A tryptophan, set in a helix beside strands and loops rich in aspartate and glutamate, was the most distinctive residue of the site studied here. The target was a conserved domain protein from Clostridiaceae, possibly a single domain of it, and the binder was a 115-residue nanobody.

Target sequence: MLVTELVKKIDFNDSCVNKLVYANGTVILSIDLCMWKQREYQDGASELKEVTLRFLNSANYNWDSEKREEDIDYDTIIDITCKEGTVKIVLEDEDVSVLTFECNEVQVD

Starting nanobody: EVQLVESGGGLVQAGESLRLSCAASGSVSSKYVWGWYRQPPGKQREGVAAIMPRGTTYYAESVKGRFAISKANAKNTVYLQMNSLRPEDTAVYYCKVRQRSQEYWGQGTQVTVSS

Predicted complex (target, then binder):
């Protein structure tokens, strides 16, 4: 699906990051999605849903943080936005981490 | 390894209040998502309340305004204050903690609300 469709459909605020990997031109983001934030949430059968986002054919990967990606420890997603083909992911732990990359296509597992 | 022990369940009359506690053993940080779930008789288990690592709280619509989740990090304990109880709140209440793919459940505590 298009990244622009994803960010319109899903509210990522308060979701938590399980894992972030950049390999072979793909940004892989595994999260516990906060179902309470979703428009479609009706019954609380599960409040957190494990979701893997695969941002295909990504370029110009930039991780702006005082810590490394491997030091992510269930960081909270503040927002995921897409503007003019640039994806921006803002994470919060004690400090803010900002990930940017160019990408138009994402797979959601 | 985390073990969770719920307490504070019991039999109460409609309109009364009850406070559940869930104490964690082992290493549980502020990074965990804490949740309360319930399983009413003959129904599937459903989420009741959650508190996120940033401290944001969420509630099932059926309990909003009546229930309050809170945590005491220094005690590795989460609470569920249940006010204005109704017979439909009758269930086994479970505590859960989750971080990444690791999820731990308590054994449950019975709450029974009579008319």
């Amino acid at each position: 699906m298009l990244v622009t469709e994803l960010v319109k459909k899903i509210d990522f605020n308060d979701s938590c990051v399980n894992k972030l990997v950049y390999a072979n031109g793909t940004v892989i983001l595994s999260i516990d999605l906060c179902m309470w934030k979703q428009r479609e949430y009706q019954d609380g059968a599960s409040e957190l849903k494990e979701v893997t986002l695969r941002f295909l054919n990504s370029a110009n990967y930039n991780w702006d943080s005082e810590k490394r990606e491997e030091d992510i420890d269930y960081d909270t997603i503040i927002d995921i936005t897409c503007k003019e083909g640039t994806v921006k992911i803002v994470l919060e732990d004690e400090d803010v981490s900002v990930l940017t990359f160019e990408c138009n296509e994402v797979q959601v597992d | 390894e985390v073990q969770l022990v719920e307490s504070g369940g019991g039999l109460v009359q409609a309109g009364e209040s009850l406070r559940l506690s869930c104490a964690a053993s082992g290493s549980v940080s502020s990074k965990y998502v804490w949740g309360w779930y319930r399983q009413p008789p003959g129904k599937q288990r459903e989420g009741v309340a959650a508190i996120m690592p940033r401290g944001t709280t969420y509630y099932a619509e059926s309990v909003k305004g009546r229930f309050a989740i809170s945590k005491a990090n220094a005690k590795n304990t989460v609470y569920l204050q249940m006010n204005s109880l109704r017979p439909e709140d009758t269930a086994v209440y479970y505590c859960k903690v989750r971080q990444r793919s690791q999820e731990y459940w308590g054994q449950g505590t019975q709450v029974t609300v009579s008319s």

All structures and binding outcomes were computed, with no affinity measurements behind them. Residues were numbered sequentially along each chain, not by an antibody scheme. Every replacement was made in the binder, on the current lead, which at first was the starting nanobody.

## Variant 1: position 52

The modeled complex suggested that Met52→Ala, in CDR2, tightened binding. Methionine had packed against target Asp14 and Cys34, whereas alanine lay against Asp14 and Trp36. Binder Tyr58 left target Asp14, Cys34 and Lys37 to pack on Tyr41 and hydrogen-bond to Asp43. Removing the long side chain probably let CDR2 settle differently around the tryptophan. This variant became the current lead.

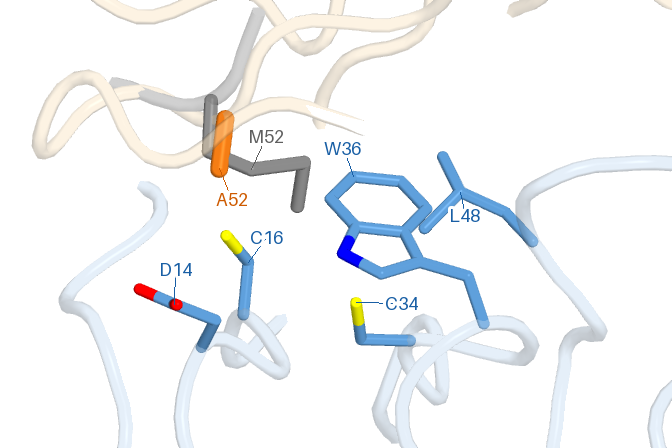
Met52→Ala near target Asp14, Cys34 and Trp36, with the old side chain gray, the new one orange and target residues blue. These views use one predicted model apiece and draw its polar contacts as dashes; the text goes by what most predictions agree on, which may be fewer bonds.

## Variant 2: positions 58 and 100

For Tyr58→Val in CDR2 with Arg100→Trp in CDR3, the predicted verdict was much weaker binding. The variant could not be placed reliably on the target. Tyr58 had packed against target Trp36 and Tyr41 and hydrogen-bonded to Asp43 and the Gly44 backbone, while Arg100 had formed a salt bridge with target Asp73 and rested on Tyr74. Valine lacks the ring and hydroxyl, and tryptophan the charge, so either could have been responsible.

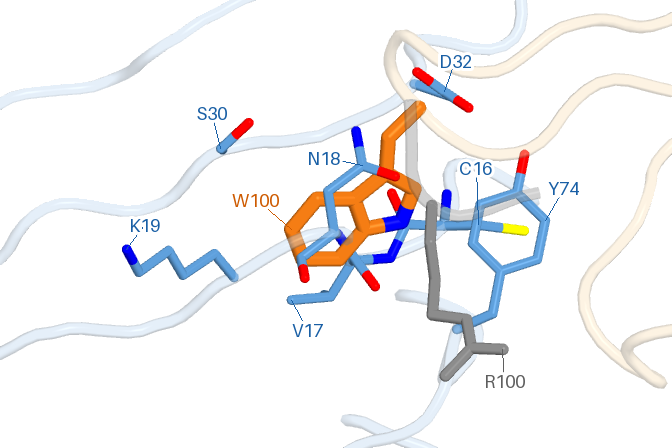
Arg100→Trp, with the variant laid onto the earlier pose, near target Asn18, Asp32 and Tyr74.

## Variant 3: positions 58 and 101

According to the structural model, Tyr58→Leu with Ser101→Gly greatly decreased binding. Again no dependable pose emerged. Leucine is hydrophobic but cannot reproduce tyrosine's hydrogen bonding. In CDR3, glycine removed the hydroxyl that Ser101 had offered to target Asn18 and Glu50, and may have made the loop more flexible. The two effects could not be separated.

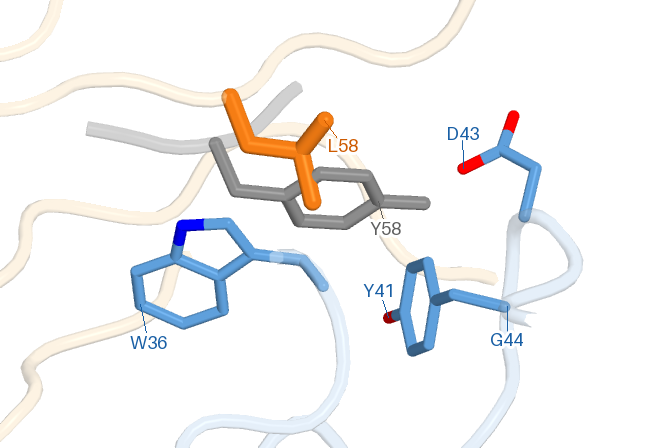
Tyr58→Leu beside target Trp36, Tyr41, Asp43 and Gly44.

## Variant 4: position 98

Modeling suggested that Arg98→Trp, in CDR3, loosened binding sharply. Arginine had packed against target Asp32 and Leu48 and made salt bridges with Asp32 and Glu50. With tryptophan, the binder's position became uncertain. The lost charge or the broad, rigid ring could have accounted for this.

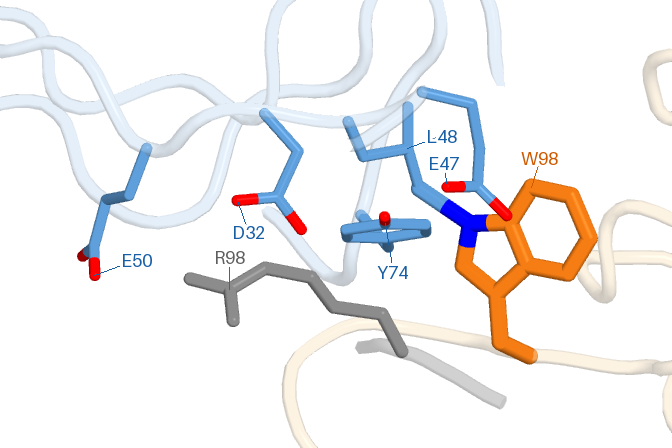
Arg98→Trp among target Asp32, Glu47, Leu48, Glu50 and Tyr74.

## Variant 5: positions 54 and 100

The computed verdict on Arg54→Lys with Arg100→Trp was a large loss of binding. Arg54, in CDR2, had lain across target Thr76 and Ile78 and paired with Glu92. Lysine keeps the charge but lacks the flat guanidinium group, while tryptophan again removed the charge facing target Asp73. No trustworthy pose resulted, and since Arg100→Trp had also been part of variant 2, lysine could not be judged on its own.

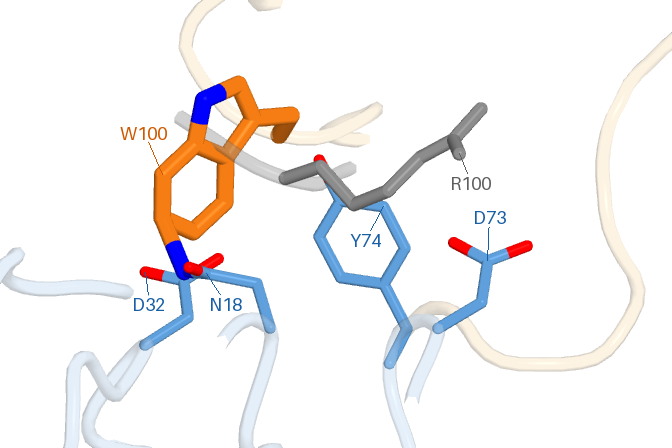
Arg100→Trp near target Asn18, Asp32, Asp73 and Tyr74.

## Variant 6: positions 98 and 99

In the structural model, Arg98→Ile with Gln99→Ile decreased binding greatly. Ile98 packed against target Glu47 and Leu48 but gave up the salt bridges to Asp32 and Glu50. Gln99 had rested on target Tyr74, whereas Ile99 found no lasting partner. Binder Gly47 also lost its backbone hydrogen bond to target Gly44. Either replacement, or their combination, may have unsettled the interface.

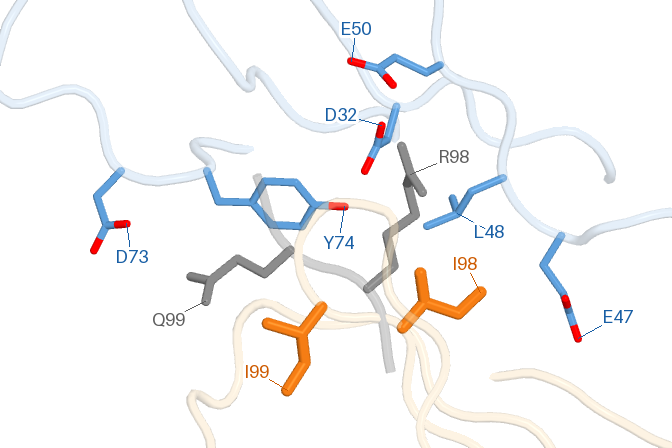
Arg98→Ile and Gln99→Ile near target Glu47, Leu48, Asp73 and Tyr74.

## Variant 7: positions 56 and 100

The modeled complex indicated that Thr56→Ser with Arg100→Gly loosened binding considerably. In CDR2, serine kept threonine's hydrogen bond to target Asp14, though not its packing there. Gly100 made a backbone hydrogen bond to target Asp32 but lost arginine's hold on Asp73 and Tyr74, and framework contacts with target Gly44 and Glu47 were lost too. Removing the arginine was the more drastic change and the likelier cause.

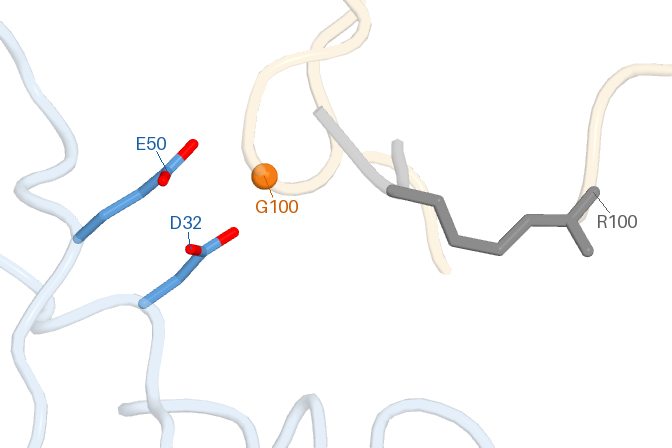
Arg100→Gly, with the old binder laid onto the new pose, near target Asp32 and Glu50.

## Variant 8: positions 54 and 58

For Arg54→Ile with Tyr58→Ala, the predicted verdict was far poorer binding. Isoleucine could not form the salt bridge to target Glu92, and alanine presumably could not span from target Trp36 to Asp43. With both CDR2 side chains gone, the model found no convincing arrangement, leaving the share of each unknown.

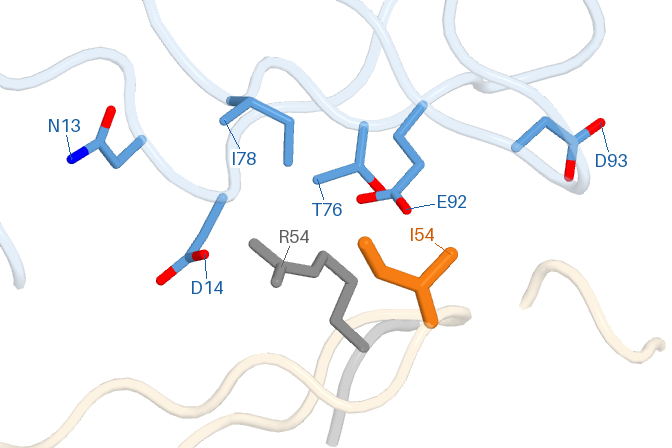
Arg54→Ile near target Asp14, Thr76, Ile78 and Glu92.

## Variant 9: positions 33 and 100

According to the model, Val33→Ser with Arg100→Pro strongly decreased binding. Val33, in CDR1, had made a hydrophobic contact with target Leu48, for which serine is poorly suited. Proline removed the charge that paired with target Asp73 and would also restrict the CDR3 backbone. The pose was too uncertain to distinguish these explanations.

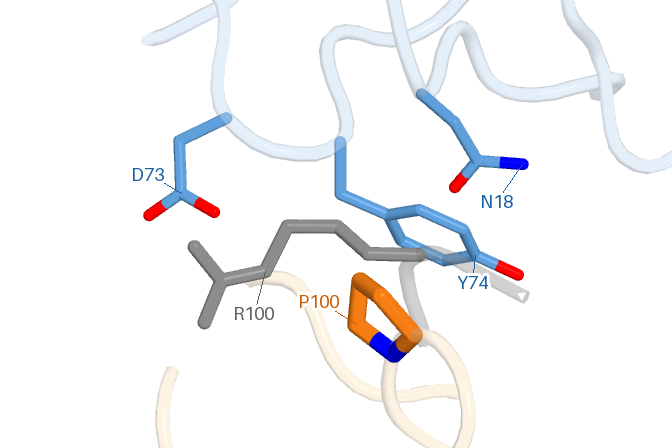
Arg100→Pro beside target Asn18, Asp73 and Tyr74.

## Variant 10: positions 33 and 100

The predicted complex suggested that Val33→Asp with Arg100→Lys loosened binding greatly. Asp33 still touched target Leu48, but placed a negative charge against a hydrophobic residue in an already acidic site. Lys100 preserved the salt bridge to target Asp73 without packing on Tyr74. Binder Ala52 also lost target Trp36, and Tyr58 returned toward target Asp14 and Cys34. A positive charge at position 100 was thus insufficient in this pairing, although the aspartate may have done the harm.

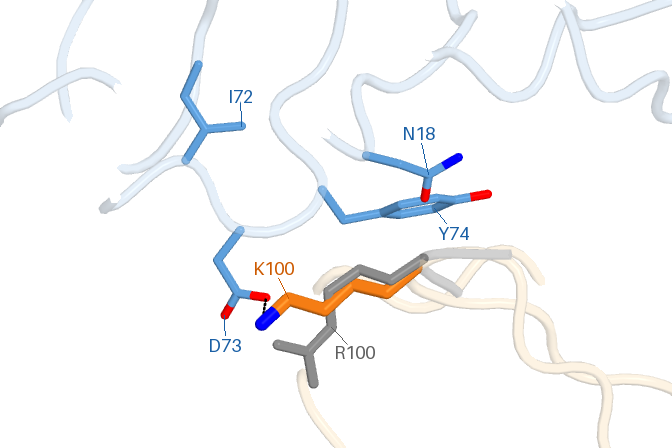
Arg100→Lys near target Asn18, Ile72, Asp73 and Tyr74.

## Variant 11: positions 56 and 99

The computed verdict on Thr56→Ser with Gln99→Tyr was improved binding. Ser56 again retained the hydrogen bond to target Asp14. Tyr99 packed on target Tyr74, as glutamine had, and added a hydrogen bond to Asp73. A ring bearing a hydroxyl plausibly suited these aromatic and acidic neighbors, though its contribution was not isolated. Both replacements entered the current lead.

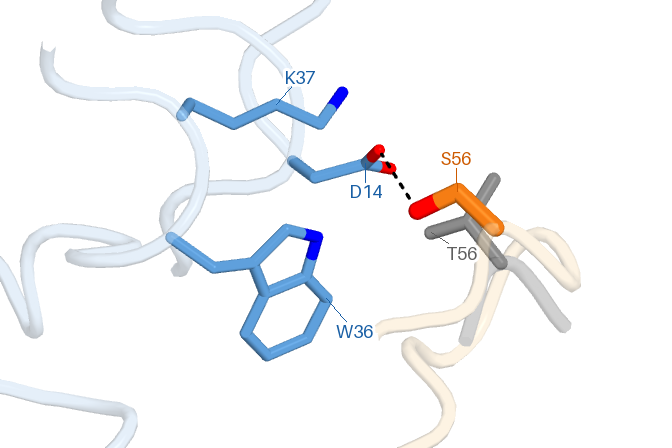
Thr56→Ser beside target Asp14, Trp36 and Lys37.

## Variant 12: position 53

According to the structural model, Pro53→Leu, in CDR2, decreased binding. Leucine kept proline's contact with target Cys16 and also reached Tyr74. However, binder Ser101 lost its hydrogen bonds to target Asn18, and binder Lys31 stopped packing on target Asp73. The larger side chain may have displaced the neighboring loops, or proline's rigidity may have been missed.

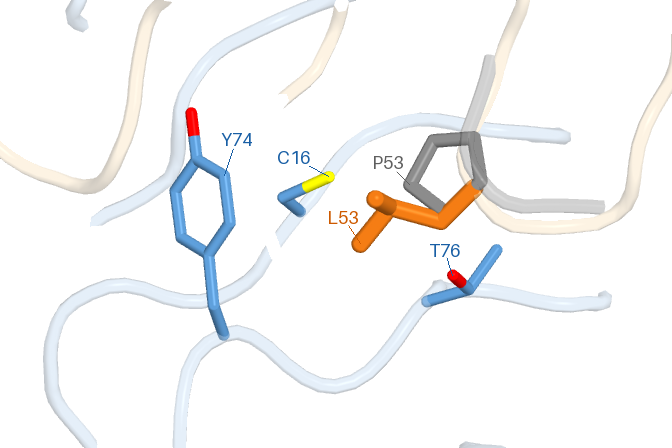
Pro53→Leu near target Cys16, Tyr74 and Thr76.

## Variant 13: positions 52 and 98

The modeled complex suggested that Ala52→Val with Arg98→Ile tightened binding. Valine touched target Asp14 and Trp36, as alanine had, perhaps filling the space more fully, and binder Arg54 gained a salt bridge to target Asp14. Ile98 exchanged arginine's salt bridges for packing on target Glu47 and Leu48, so those bridges were apparently dispensable here. This cast suspicion on Ile99 in variant 6, although the backgrounds differed. Neither replacement could be credited alone, and both were carried into the current lead.

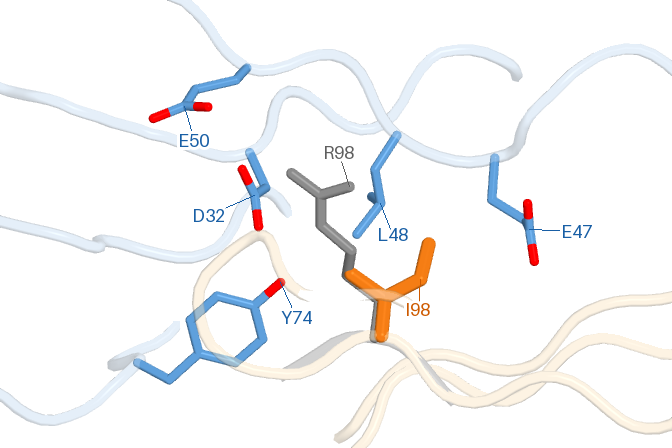
Arg98→Ile among target Asp32, Glu47, Leu48, Glu50 and Tyr74.

## Variant 14: position 31

For Lys31→Ala, in CDR1, the predicted verdict was much weaker binding. Lysine had packed on target Asp73, hydrogen-bonded to its backbone and formed a salt bridge with Asp93. Alanine merely touched target Tyr74, and distant contacts with target Asp43, Gly44 and Glu47 were also lost. The long, positive side chain appeared to anchor the binder between two acidic loops.

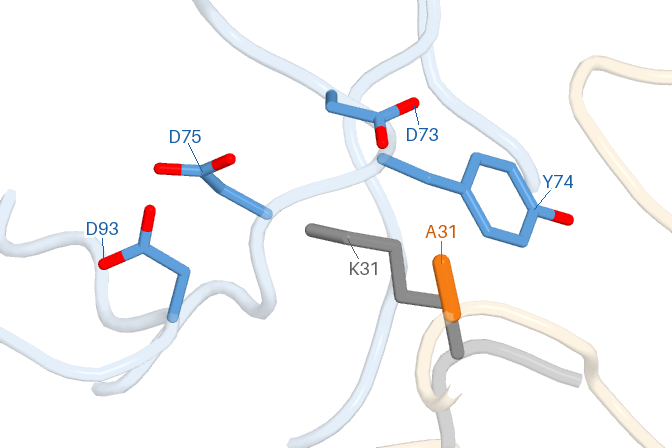
Lys31→Ala near target Asp73, Tyr74, Asp75 and Asp93.

## Variant 15: positions 59 and 101

In the structural model, Tyr59→Gly with Ser101→Thr decreased binding. Position 59, in CDR2, only grazed target Asp43 with either residue. Threonine kept serine's hydrogen bonds to target Asn18 and Asp32 and added packing on Glu50, while binder Lys96 stopped packing on target Glu47. These contacts did not readily explain the decline, and glycine may instead have destabilized the nanobody locally.

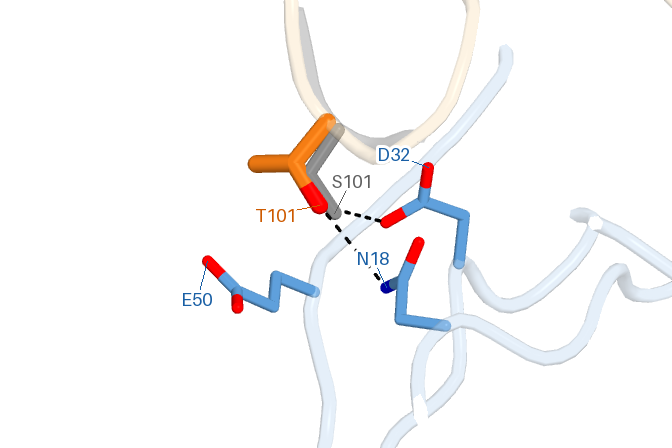
Ser101→Thr beside target Asn18, Asp32 and Glu50.

## Variant 16: position 98

Modeling suggested that Ile98→Tyr loosened binding markedly. Tyrosine still packed on target Leu48 but no longer on Glu47. Binder Lys96 also lost its salt bridge to target Glu47, and binder Tyr58 its hydrogen bond to the target's Gly44 backbone. Taken with the tryptophan of variant 4, this implied that the position accommodated aromatic rings poorly, whereas flexible arginine or compact isoleucine could fit.

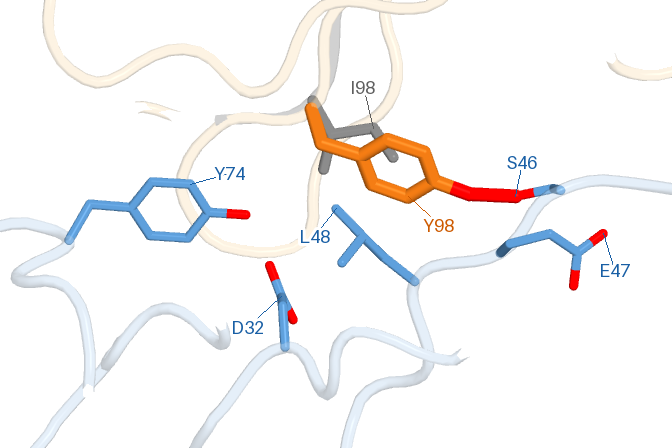
Ile98→Tyr near target Asp32, Ser46, Glu47, Leu48 and Tyr74.

## The resulting design and the target's preferences

Variant 13 was the best design overall, differing from the start by Met52→Val, Thr56→Ser, Arg98→Ile and Gln99→Tyr. Its interface was modeled with confidence, and its predicted binding was far better than that of the starting nanobody.

Final nanobody: EVQLVESGGGLVQAGESLRLSCAASGSVSSKYVWGWYRQPPGKQREGVAAIVPRGSTYYAESVKGRFAISKANAKNTVYLQMNSLRPEDTAVYYCKVIYRSQEYWGQGTQVTVSS

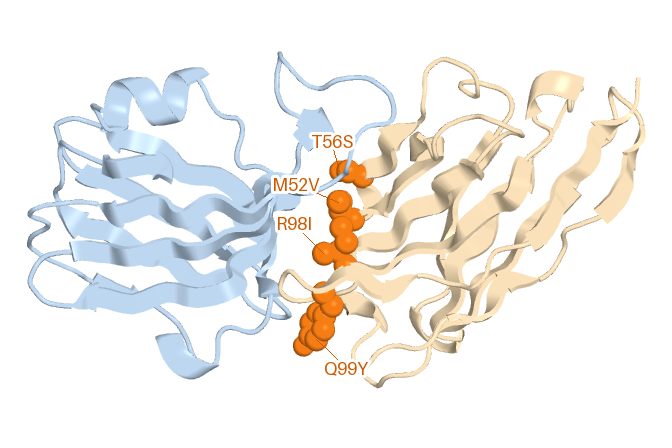
The final complex, with the target pale blue, the binder pale orange and the side chains that differ from the start as orange spheres.

The predictions favored a binder that met the acidic rim of the site with long, positive side chains: Lys31 at target Asp73 and Asp93, Arg54 at Asp14 and Glu92, and Arg100 at Asp73 and Tyr74. They also favored tyrosines able both to pack and to hydrogen-bond, with Tyr58 at target Trp36, Tyr41 and Asp43, and Tyr99 at Asp73 and Tyr74. Among these positions only Lys31 was tested alone, so support for the others rested on paired replacements.

Elsewhere the predictions favored modest side chains: alanine or valine at binder position 52 against target Trp36, proline at 53 against Cys16, and valine at 33 and isoleucine at 98 against Leu48. Serines at 56 and 101 supplied hydrogen bonds to target Asp14 and to Asn18 and Asp32, respectively. The clearest changes to avoid were aromatic rings at binder position 98, alanine at 31 and leucine at 53. Less certainly, the predictions also disfavored polar residues at 33 and any of the tested substitutes for Arg54, Tyr58 or Arg100.